The surface that the binder covered on its target, a nuclear transport factor 2 family protein from Sphingosinicella, ran from an exposed helix across several loops and into a pocket lined largely with aromatic and aliphatic side chains. The binder was a helical miniprotein of 93 residues. Every complex described here was modeled, and every binding outcome is a prediction drawn from those models, not a measurement.

The target sequence: MSDERDDLQAVERAFWFGDAEHYRACLTPGCLMVFPGMGIVGRKQLIAGIEAGPRWSAVSFQDWRRDDPQEGVAIVAYRATATRAGMDAPYRALCGSVHVRDGGRWRLAFHQQSIEG

The starting binder: NRREIEERLRELLRRLKALFIRFIRDGLSDEEWREVEDIYREYERLAPESGDDEDENALDFVIRRALAFLDGNRDGDISDRERQEFDAFVGGF

The predicted pose of the binder on its target:
């Protein structure tokens, strides 16, 4: 059975919790991300921010949807509720990601968060 | 040398993120605002004059965003939307 190949929720959670080494290994070279406040960032800017910490302590996904428009390309969309130590209220965002298959594993090519509310 | 400068810029970013967390929760004291100013001065001394090193440029980008945000909110009046933008910046993806 090919759990990792089909378990994109686990792949997505690995980015929410992951350290800089995870990002270096699992992003495409041209990965782009869009964040509230920070704006459009590339791979190196994202890794620099992740490396400084802290990481999310918990995340839950709601309304998860996946579409694979072609072999080796997966689009996921979901609602995230995320926390870390010291937060008064959770962070909530609508999220989208594009994953591409590369050498038997998924790599993240695009991720966007939009604050709910 | 470049490796030493890069490591120092990473340390400045770690200190800035710690100040961000304090700012969101409690605001910053006058002494902590002086620390922000000291970080800014050291960052300006270390920042690359040419943009040919991608790792230094990435650190510069993130450090400048952090400093601009703190400076723009010195009076401590932060909206709920701005808090969430801070939370996203601190946590990343």
């Amino acid at each position: 059975m090919s759990d990792e190949r089909d378990d994109l929720q686990a792949v997505e959670r690995a980015f929410w919790f992951g350290d800089a080494e995870h990002y270096r290994a699992c992003l495409t070279p041209g990965c782009l991300m869009v964040f509230p406040g920070m704006g459009i960032v590339g791979r190196k800017q994202l890794i620099a921010g992740i490396e400084a910490g802290p990481r999310w302590s918990a995340v839950s996904f709601q309304d998860w949807r996946r579409d694979d428009p072609q072999e080796g390309v997966a689009i996921v969309a979901y609602r995230a509720t995320a926390t870390r130590a010291g937060m008064d209220a959770p962070y909530r965002a609508l999220c989208g990601s594009v994953h591409v298959r590369d050498g038997g594993r998924w790599r993240l090519a695009f991720h966007q968060q939009s604050i709910e509310g | 040398n470049r490796r030493e400068i890069e490591e120092r810029l990473r340390e400045l970013l770690r200190r800035l993120k710690a100040l961000f967390i304090r700012f969101i929760r409690d605001g910053l004291s006058d002494e902590e605002w002086r620390e922000v100013e000291d970080i800014y001065r050291e960052y300006e001394r270390l920042a690359p004059e040419s943009g040919d090193d991608e790792d230094e440029n990435a650190l510069d980008f993130v450090i400048r965003r952090a400093l601009a945000f703190l400076d723009g909110n010195r009076d401590g009046d932060i909206s709920d939307r701005e808090r969430q933008e801070f939370d996203a910046f601190v946590g990343g993806f």

The binder's first and third helices lay against the target helix spanning Lys44 to Ala52. Its fourth helix ran between the target loops bearing Pro36 and Arg84, and its terminal Phe93 reached into the pocket. Each design was compared with the baseline, the best design up to that point, initially the starting binder.

Q84M, V90R and F93L, in the fourth helix and tail, together likely made the binder far looser than the baseline. The model could no longer place it reliably. Previously, binder Gln84 had rested on target Tyr91 and Ile115, Val90 on target Pro54 and Arg84, and Phe93 in the pocket. A smaller pocket residue or a positive charge beside Arg84 might have been responsible, but the edits could not be separated.

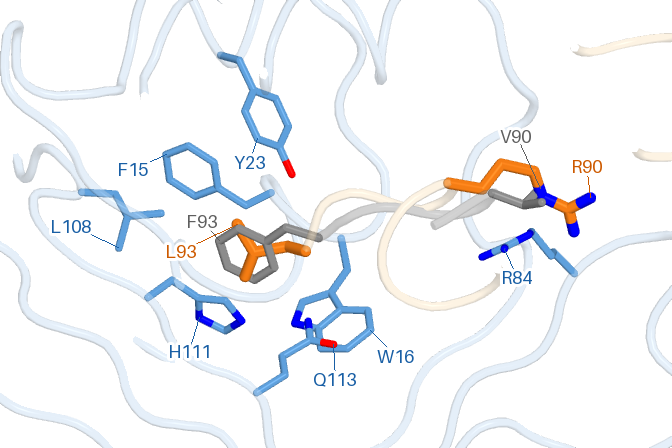
F93L and V90R near target Phe15, Trp16, Tyr23 and Arg84, with old side chains in gray, new ones in orange and target residues in blue. Each close-up shows one of several predicted models, with close polar atoms joined by dashes; the text follows the consensus of the predictions, so the two can differ.

The predicted effect of V62T, R65Q and A88Y on affinity was severely detrimental. Again no dependable complex emerged. In the baseline, binder Val62 had touched target Gln45, Arg65 had hydrogen-bonded to the backbone of target Met38, and Ala88 had sat against target Pro36 and Tyr91. Crowding by the much larger tyrosine was one possible cause.

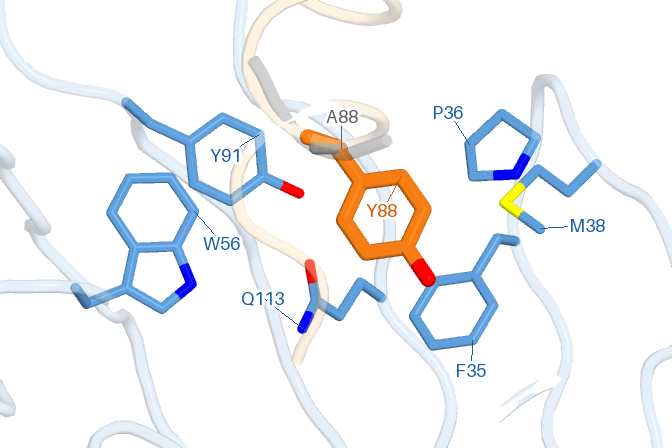
A88Y among target Phe35, Pro36, Met38 and Tyr91.

Compared with the baseline, the binder carrying R25D, G91Y and F93M showed a gain in predicted affinity. In the first helix, Asp25 formed a salt bridge with target Arg84, where arginine had made no lasting contact. Binder Gly91 had offered only backbone hydrogen bonds, to target Arg55 and Trp56. Tyrosine kept the bond to Arg55 and laid its side chain against Pro54, Arg55, Trp56 and Arg84.

Flexible, nonpolar Met93 retained most of phenylalanine's pocket contacts, including target Phe15, Trp16, Met33 and Phe35, though it held Tyr23 only through a backbone hydrogen bond. Binder Gly92 gained a backbone bond to target Gln113, while binder Asp87 and Val90 gave up some contact with Arg84. Charge pairing and added packing plausibly both helped, and all three edits entered the baseline.

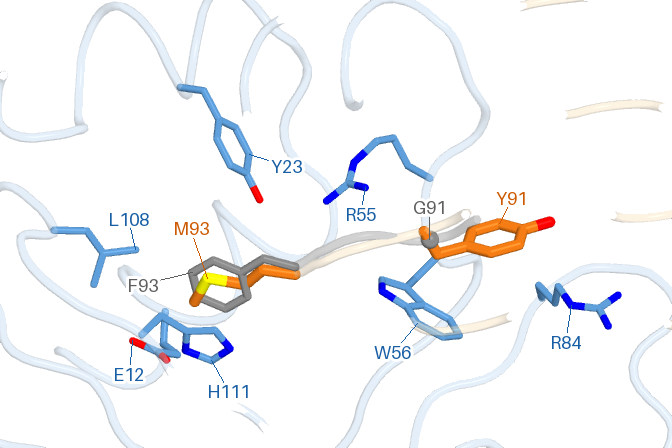
F93M and G91Y with target Tyr23, Arg55, Trp56, Arg84 and His111.

According to the model, R10S in the first helix likely diminished binding. Binder Arg10 had formed a salt bridge with target Glu51, whereas the short, neutral serine only grazed Ala48 and Ala52. The third helix also lost packing against target Lys44 and Ala48, suggesting that the charge pair helped seat this side of the binder.

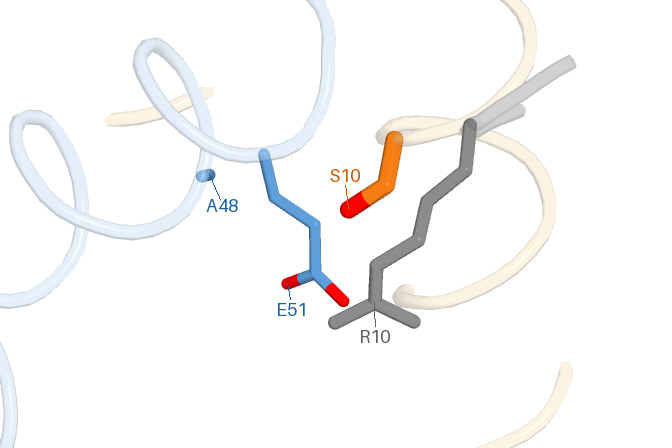
R10S beside target Ala48 and Glu51.

A58L, in the third helix, likely loosened binding relative to the baseline. Alanine had fitted against target Lys44 and Gln45, but leucine touched only Gln45. Binder Glu54, Leu59 and Phe61 lost contacts too, as though the larger side chain had propped the helices apart.

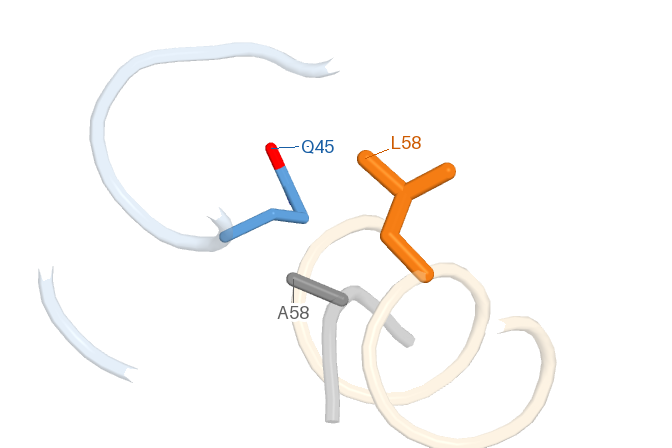
A58L beside target Gln45, with the old binder superimposed on the new pose.

The expected effect of Y91K on affinity was detrimental. Lysine reached the same target residues as the binder's tyrosine, but brought a positive charge close to target Arg84, and neighboring Gly92 lost its backbone bonds to target Trp56 and Gln113. A neutral ring probably suited this arginine-rich patch better than another cation.

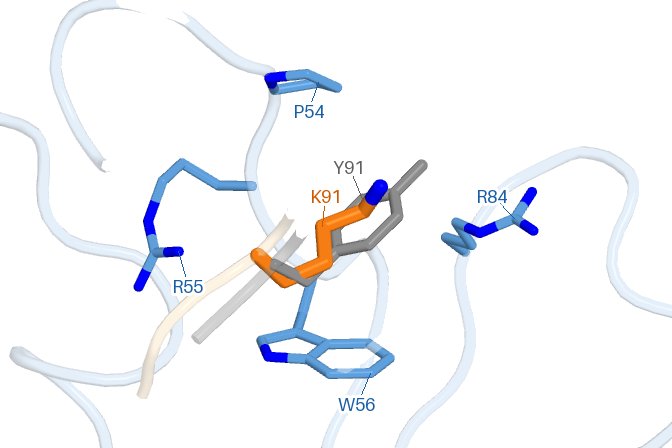
Y91K against target Pro54, Arg55, Trp56 and Arg84.

With K17V in its first helix, the binder gained predicted affinity over the baseline. Lysine had hydrogen-bonded to the backbone of target Gly49 and touched Ala52, and valine kept only the Ala52 contact. Binder Leu59 and Val90 also lost packing, so the contacts did not explain the gain. Perhaps a compact, nonpolar residue was cheaper to bury against this flat surface. Val17 was carried forward.

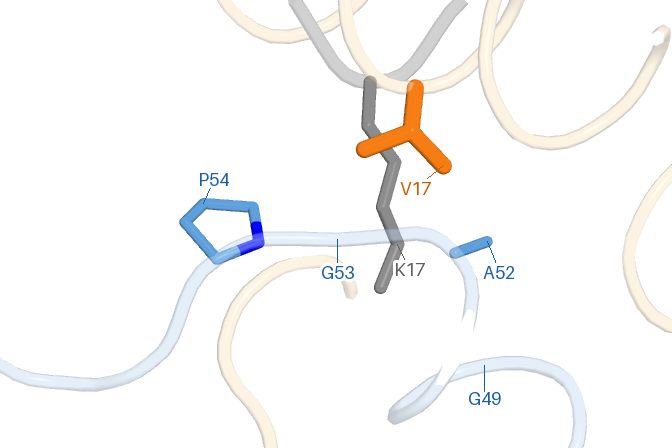
K17V facing target Gly49, Ala52, Gly53 and Pro54.

The model indicated that D55P, R81L and E85Q together likely weakened binding. Binder Leu81 and Gln85 preserved their predecessors' packing, both on target Ile115 and Gln85 also on Pro36 and Gly37. Proline, however, removed the salt bridge from binder Asp55 to target Lys44, and binder Glu54 left that lysine as well. This was the most visible loss, though not an isolated one.

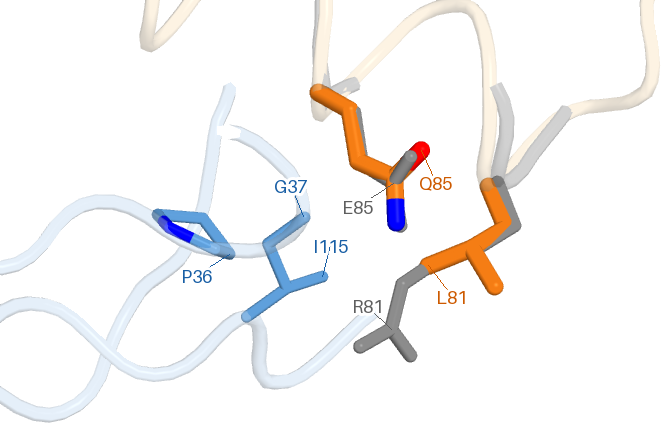
E85Q and R81L near target Pro36, Gly37 and Ile115.

A88L, in the fourth helix, likely yielded a looser binder than the baseline. Leucine kept alanine's contacts with target Pro36 and Tyr91 and added Phe35, but binder Gly92 lost its bond to target Gln113 and Val62 parted from target Gln45. The extra bulk seemed to disturb the fit around it.

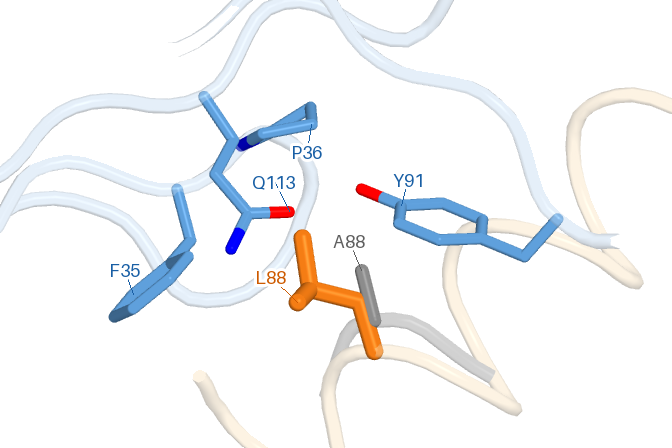
A88L among target Phe35, Pro36, Tyr91 and Gln113.

For F61R, in the third helix, the computed effect on affinity was unfavorable. The phenyl ring had covered target Val41 and Gln45, while arginine merely brushed Gln45. Binder Glu54 and Asp55 both disengaged from target Lys44. A charged side chain was presumably a poor substitute on this partly nonpolar patch.

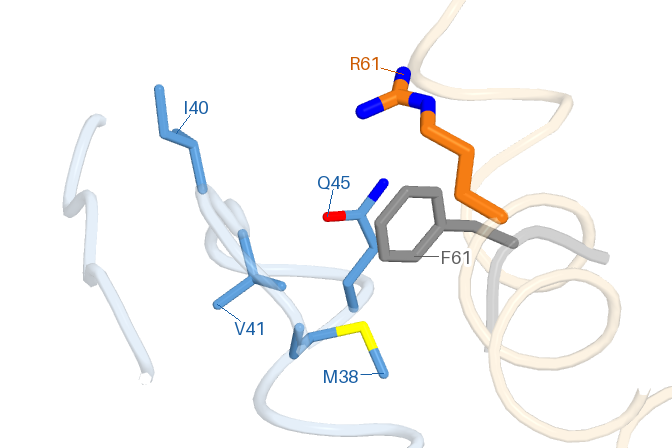
F61R near target Met38, Val41 and Gln45.

Against the baseline, the binder carrying F89Y in its fourth helix showed a loss of predicted affinity. Both rings lay against target Met38, and the unchanged contacts offered no explanation. The added hydroxyl may have been partly buried without a hydrogen-bonding partner.

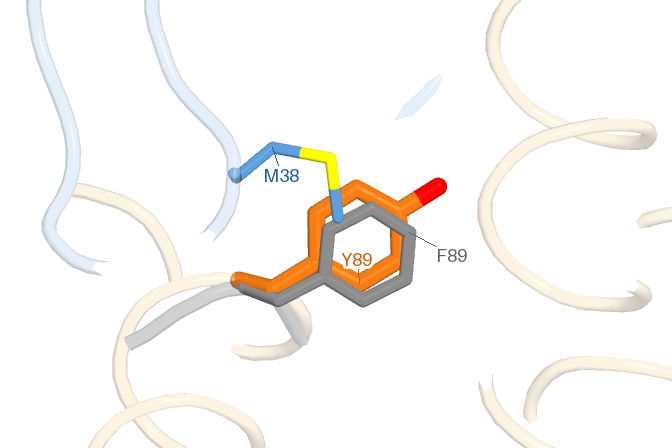
F89Y beside target Met38.

In the model, L13Y, V17M and V62E together likely diminished binding. Binder Tyr13 extended leucine's contact with target Ala52 to Gly49, but Met17 lost valine's hold on Ala52. Glu62 only skimmed target Val41 and Gln45, and binder Phe61 lost contact with Gln45. Larger or charged residues may have fitted this helix face poorly, although no single edit could be blamed.

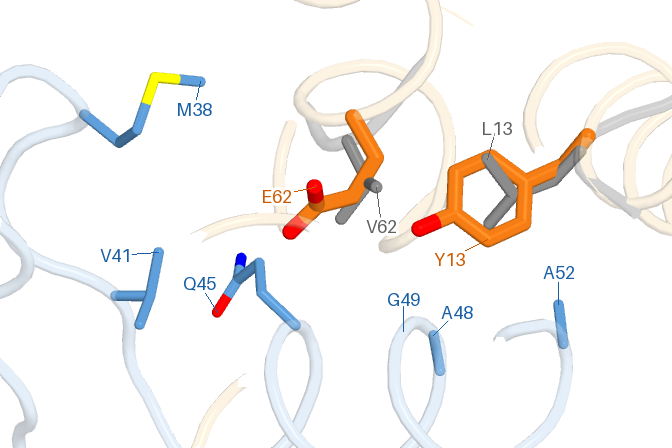
L13Y and V62E along target Val41, Gln45, Gly49 and Ala52.

D87N, in the fourth helix, likely made the binder tighter than the baseline. Asparagine replaced aspartate's salt bridge to target Arg84 with a hydrogen bond and stayed against target Met87. Binder Gln84 gained a bond to the backbone of target Pro90, while Val62 lost contact with target Gln45. With binder Asp25 already paired to Arg84, a neutral amide may have served at a lower cost in desolvation. Asn87 joined the baseline.

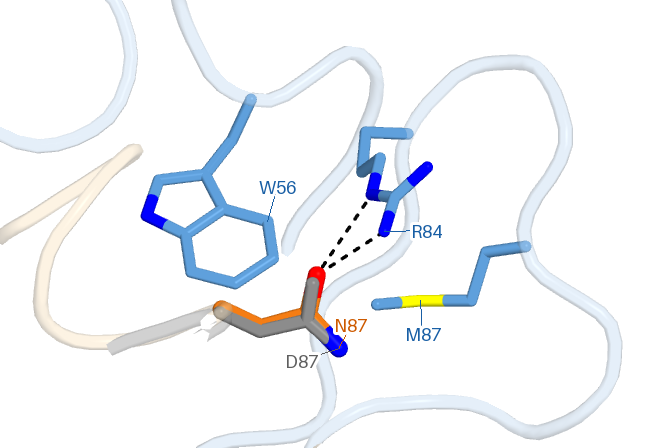
D87N near target Trp56, Arg84 and Met87.

The predicted effect of R65Q, G72E and A88L on affinity was strongly detrimental. Binder Gln65 failed to keep arginine's hydrogen bonds to the backbone of target Gly37 and Met38, and position 72 stayed clear of the target. Leu88 spread onto target Phe35, Gln113 and Ile115, while the bonds from binder Gln84 to target Pro90 and from Gly92 to Gln113 disappeared. Having been unfavorable alone, A88L was the leading suspect.

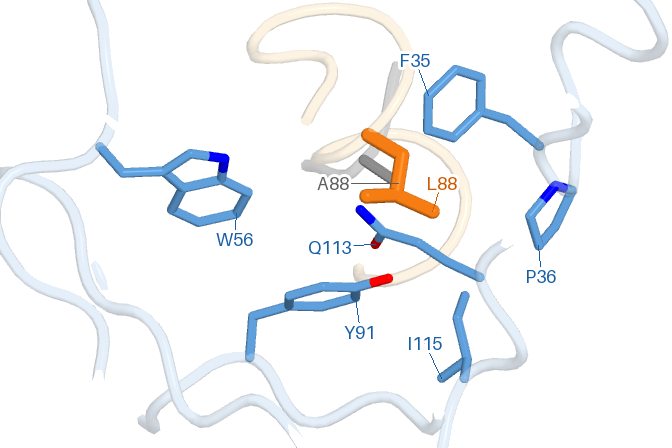
A88L with target Phe35, Pro36, Tyr91, Gln113 and Ile115.

Relative to the baseline, the binder carrying Y91P showed a large loss of predicted affinity. Of the binder tyrosine's contacts with target Pro54, Arg55, Trp56 and Arg84, proline retained only packing on Arg55. The backbone bond to that residue vanished, as did those from binder Gly92 to target Trp56 and Gln113. Proline lacks an amide hydrogen and restricts the backbone, so it probably distorted the approach to the pocket besides removing the aromatic ring.

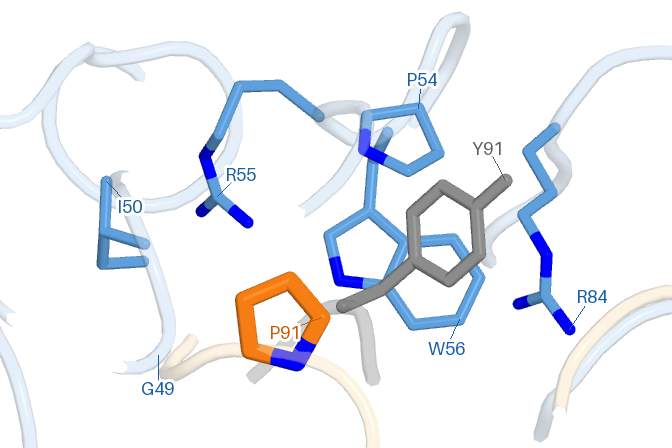
Y91P near target Pro54, Arg55, Trp56 and Arg84.

By the model's account, I24L, A88L and V90A together likely weakened binding greatly. Binder Leu24 lost isoleucine's faint contact with target Arg84, and Ala90 just reached target Gly53 and Pro54, where valine had made no stable contact. Leu88 left target Pro36 and Tyr91 for Phe35, and binder Arg81, Gln84 and Asn87 all lost contacts. This suggested a displaced fourth helix, possibly from crowding at position 88.

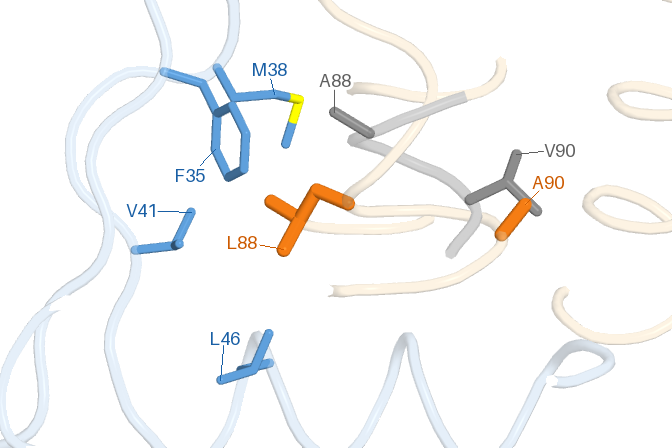
A88L and V90A with target Phe35, Met38 and Val41, the old binder overlaid on the new pose.

R65Q, N73H and V90A likely left the binder neither tighter nor looser than the baseline, and were not kept. Binder Gln65 again gave up the bonds to target Gly37 and Met38, position 73 remained off the interface, and Ala90 lightly touched target Pro54. Binder Gly92 lost its bond to target Gln113, while Val62 regained target Gln45. Unless the changes offset one another, these hydrogen bonds were dispensable, so R65Q was unlikely to explain the earlier large losses by itself.

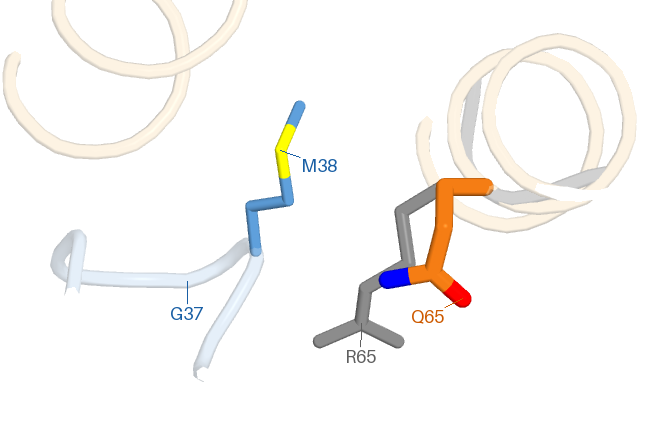
R65Q beside target Gly37 and Met38.

The expected effect of A88L alone, now on the baseline containing Asn87, was strongly detrimental. Leucine again added target Phe35 to alanine's contacts, but binder Arg81 lost target Ile115, Gln84 its bond to target Pro90, and Gly92 its bond to target Gln113. One edit thus sufficed for a large predicted loss, supporting the inference that this site had little room to spare.

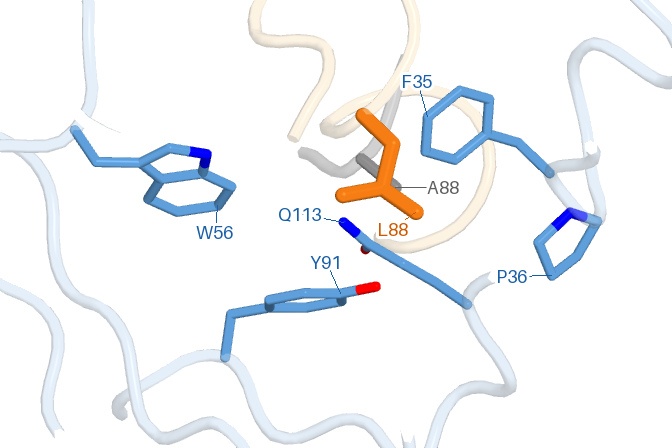
A88L against target Phe35, Pro36, Trp56, Tyr91 and Gln113.

The best design overall carried K17V, R25D, D87N, G91Y and F93M. Its interface was modeled with confidence, and it was predicted to bind far better than the starting binder.

Its sequence: NRREIEERLRELLRRLVALFIRFIDDGLSDEEWREVEDIYREYERLAPESGDDEDENALDFVIRRALAFLDGNRDGDISDRERQEFNAFVYGM

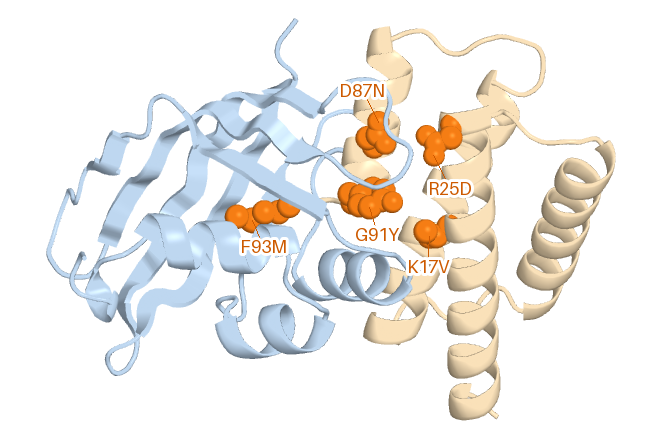
The whole final complex, with the target in pale blue, the binder in pale orange and side chains that differ from the start as orange spheres.

Taken together, the predictions favored a binder whose tail filled the target's pocket with a nonpolar side chain at position 93, methionine in the best design, although that choice was never tested alone. At binder position 91 they favored tyrosine across the target's Pro54 to Trp56 loop, over lysine and especially proline. Target Arg84 was best met by neutral Asn87, alongside an acidic Asp25 whose separate contribution remained unknown.

Along the target helix, the predictions favored binder Arg10 opposite Glu51, compact Val17 on Ala52 and, less certainly, Asp55 opposite Lys44. They preferred plain phenyl rings at binder positions 61 and 89, against target Val41 and Met38, to arginine at the first or tyrosine at the second. They consistently disfavored bulk at the close-fitting binder positions 58 and, above all, 88, where alanine fared best even when a larger residue touched more of the target.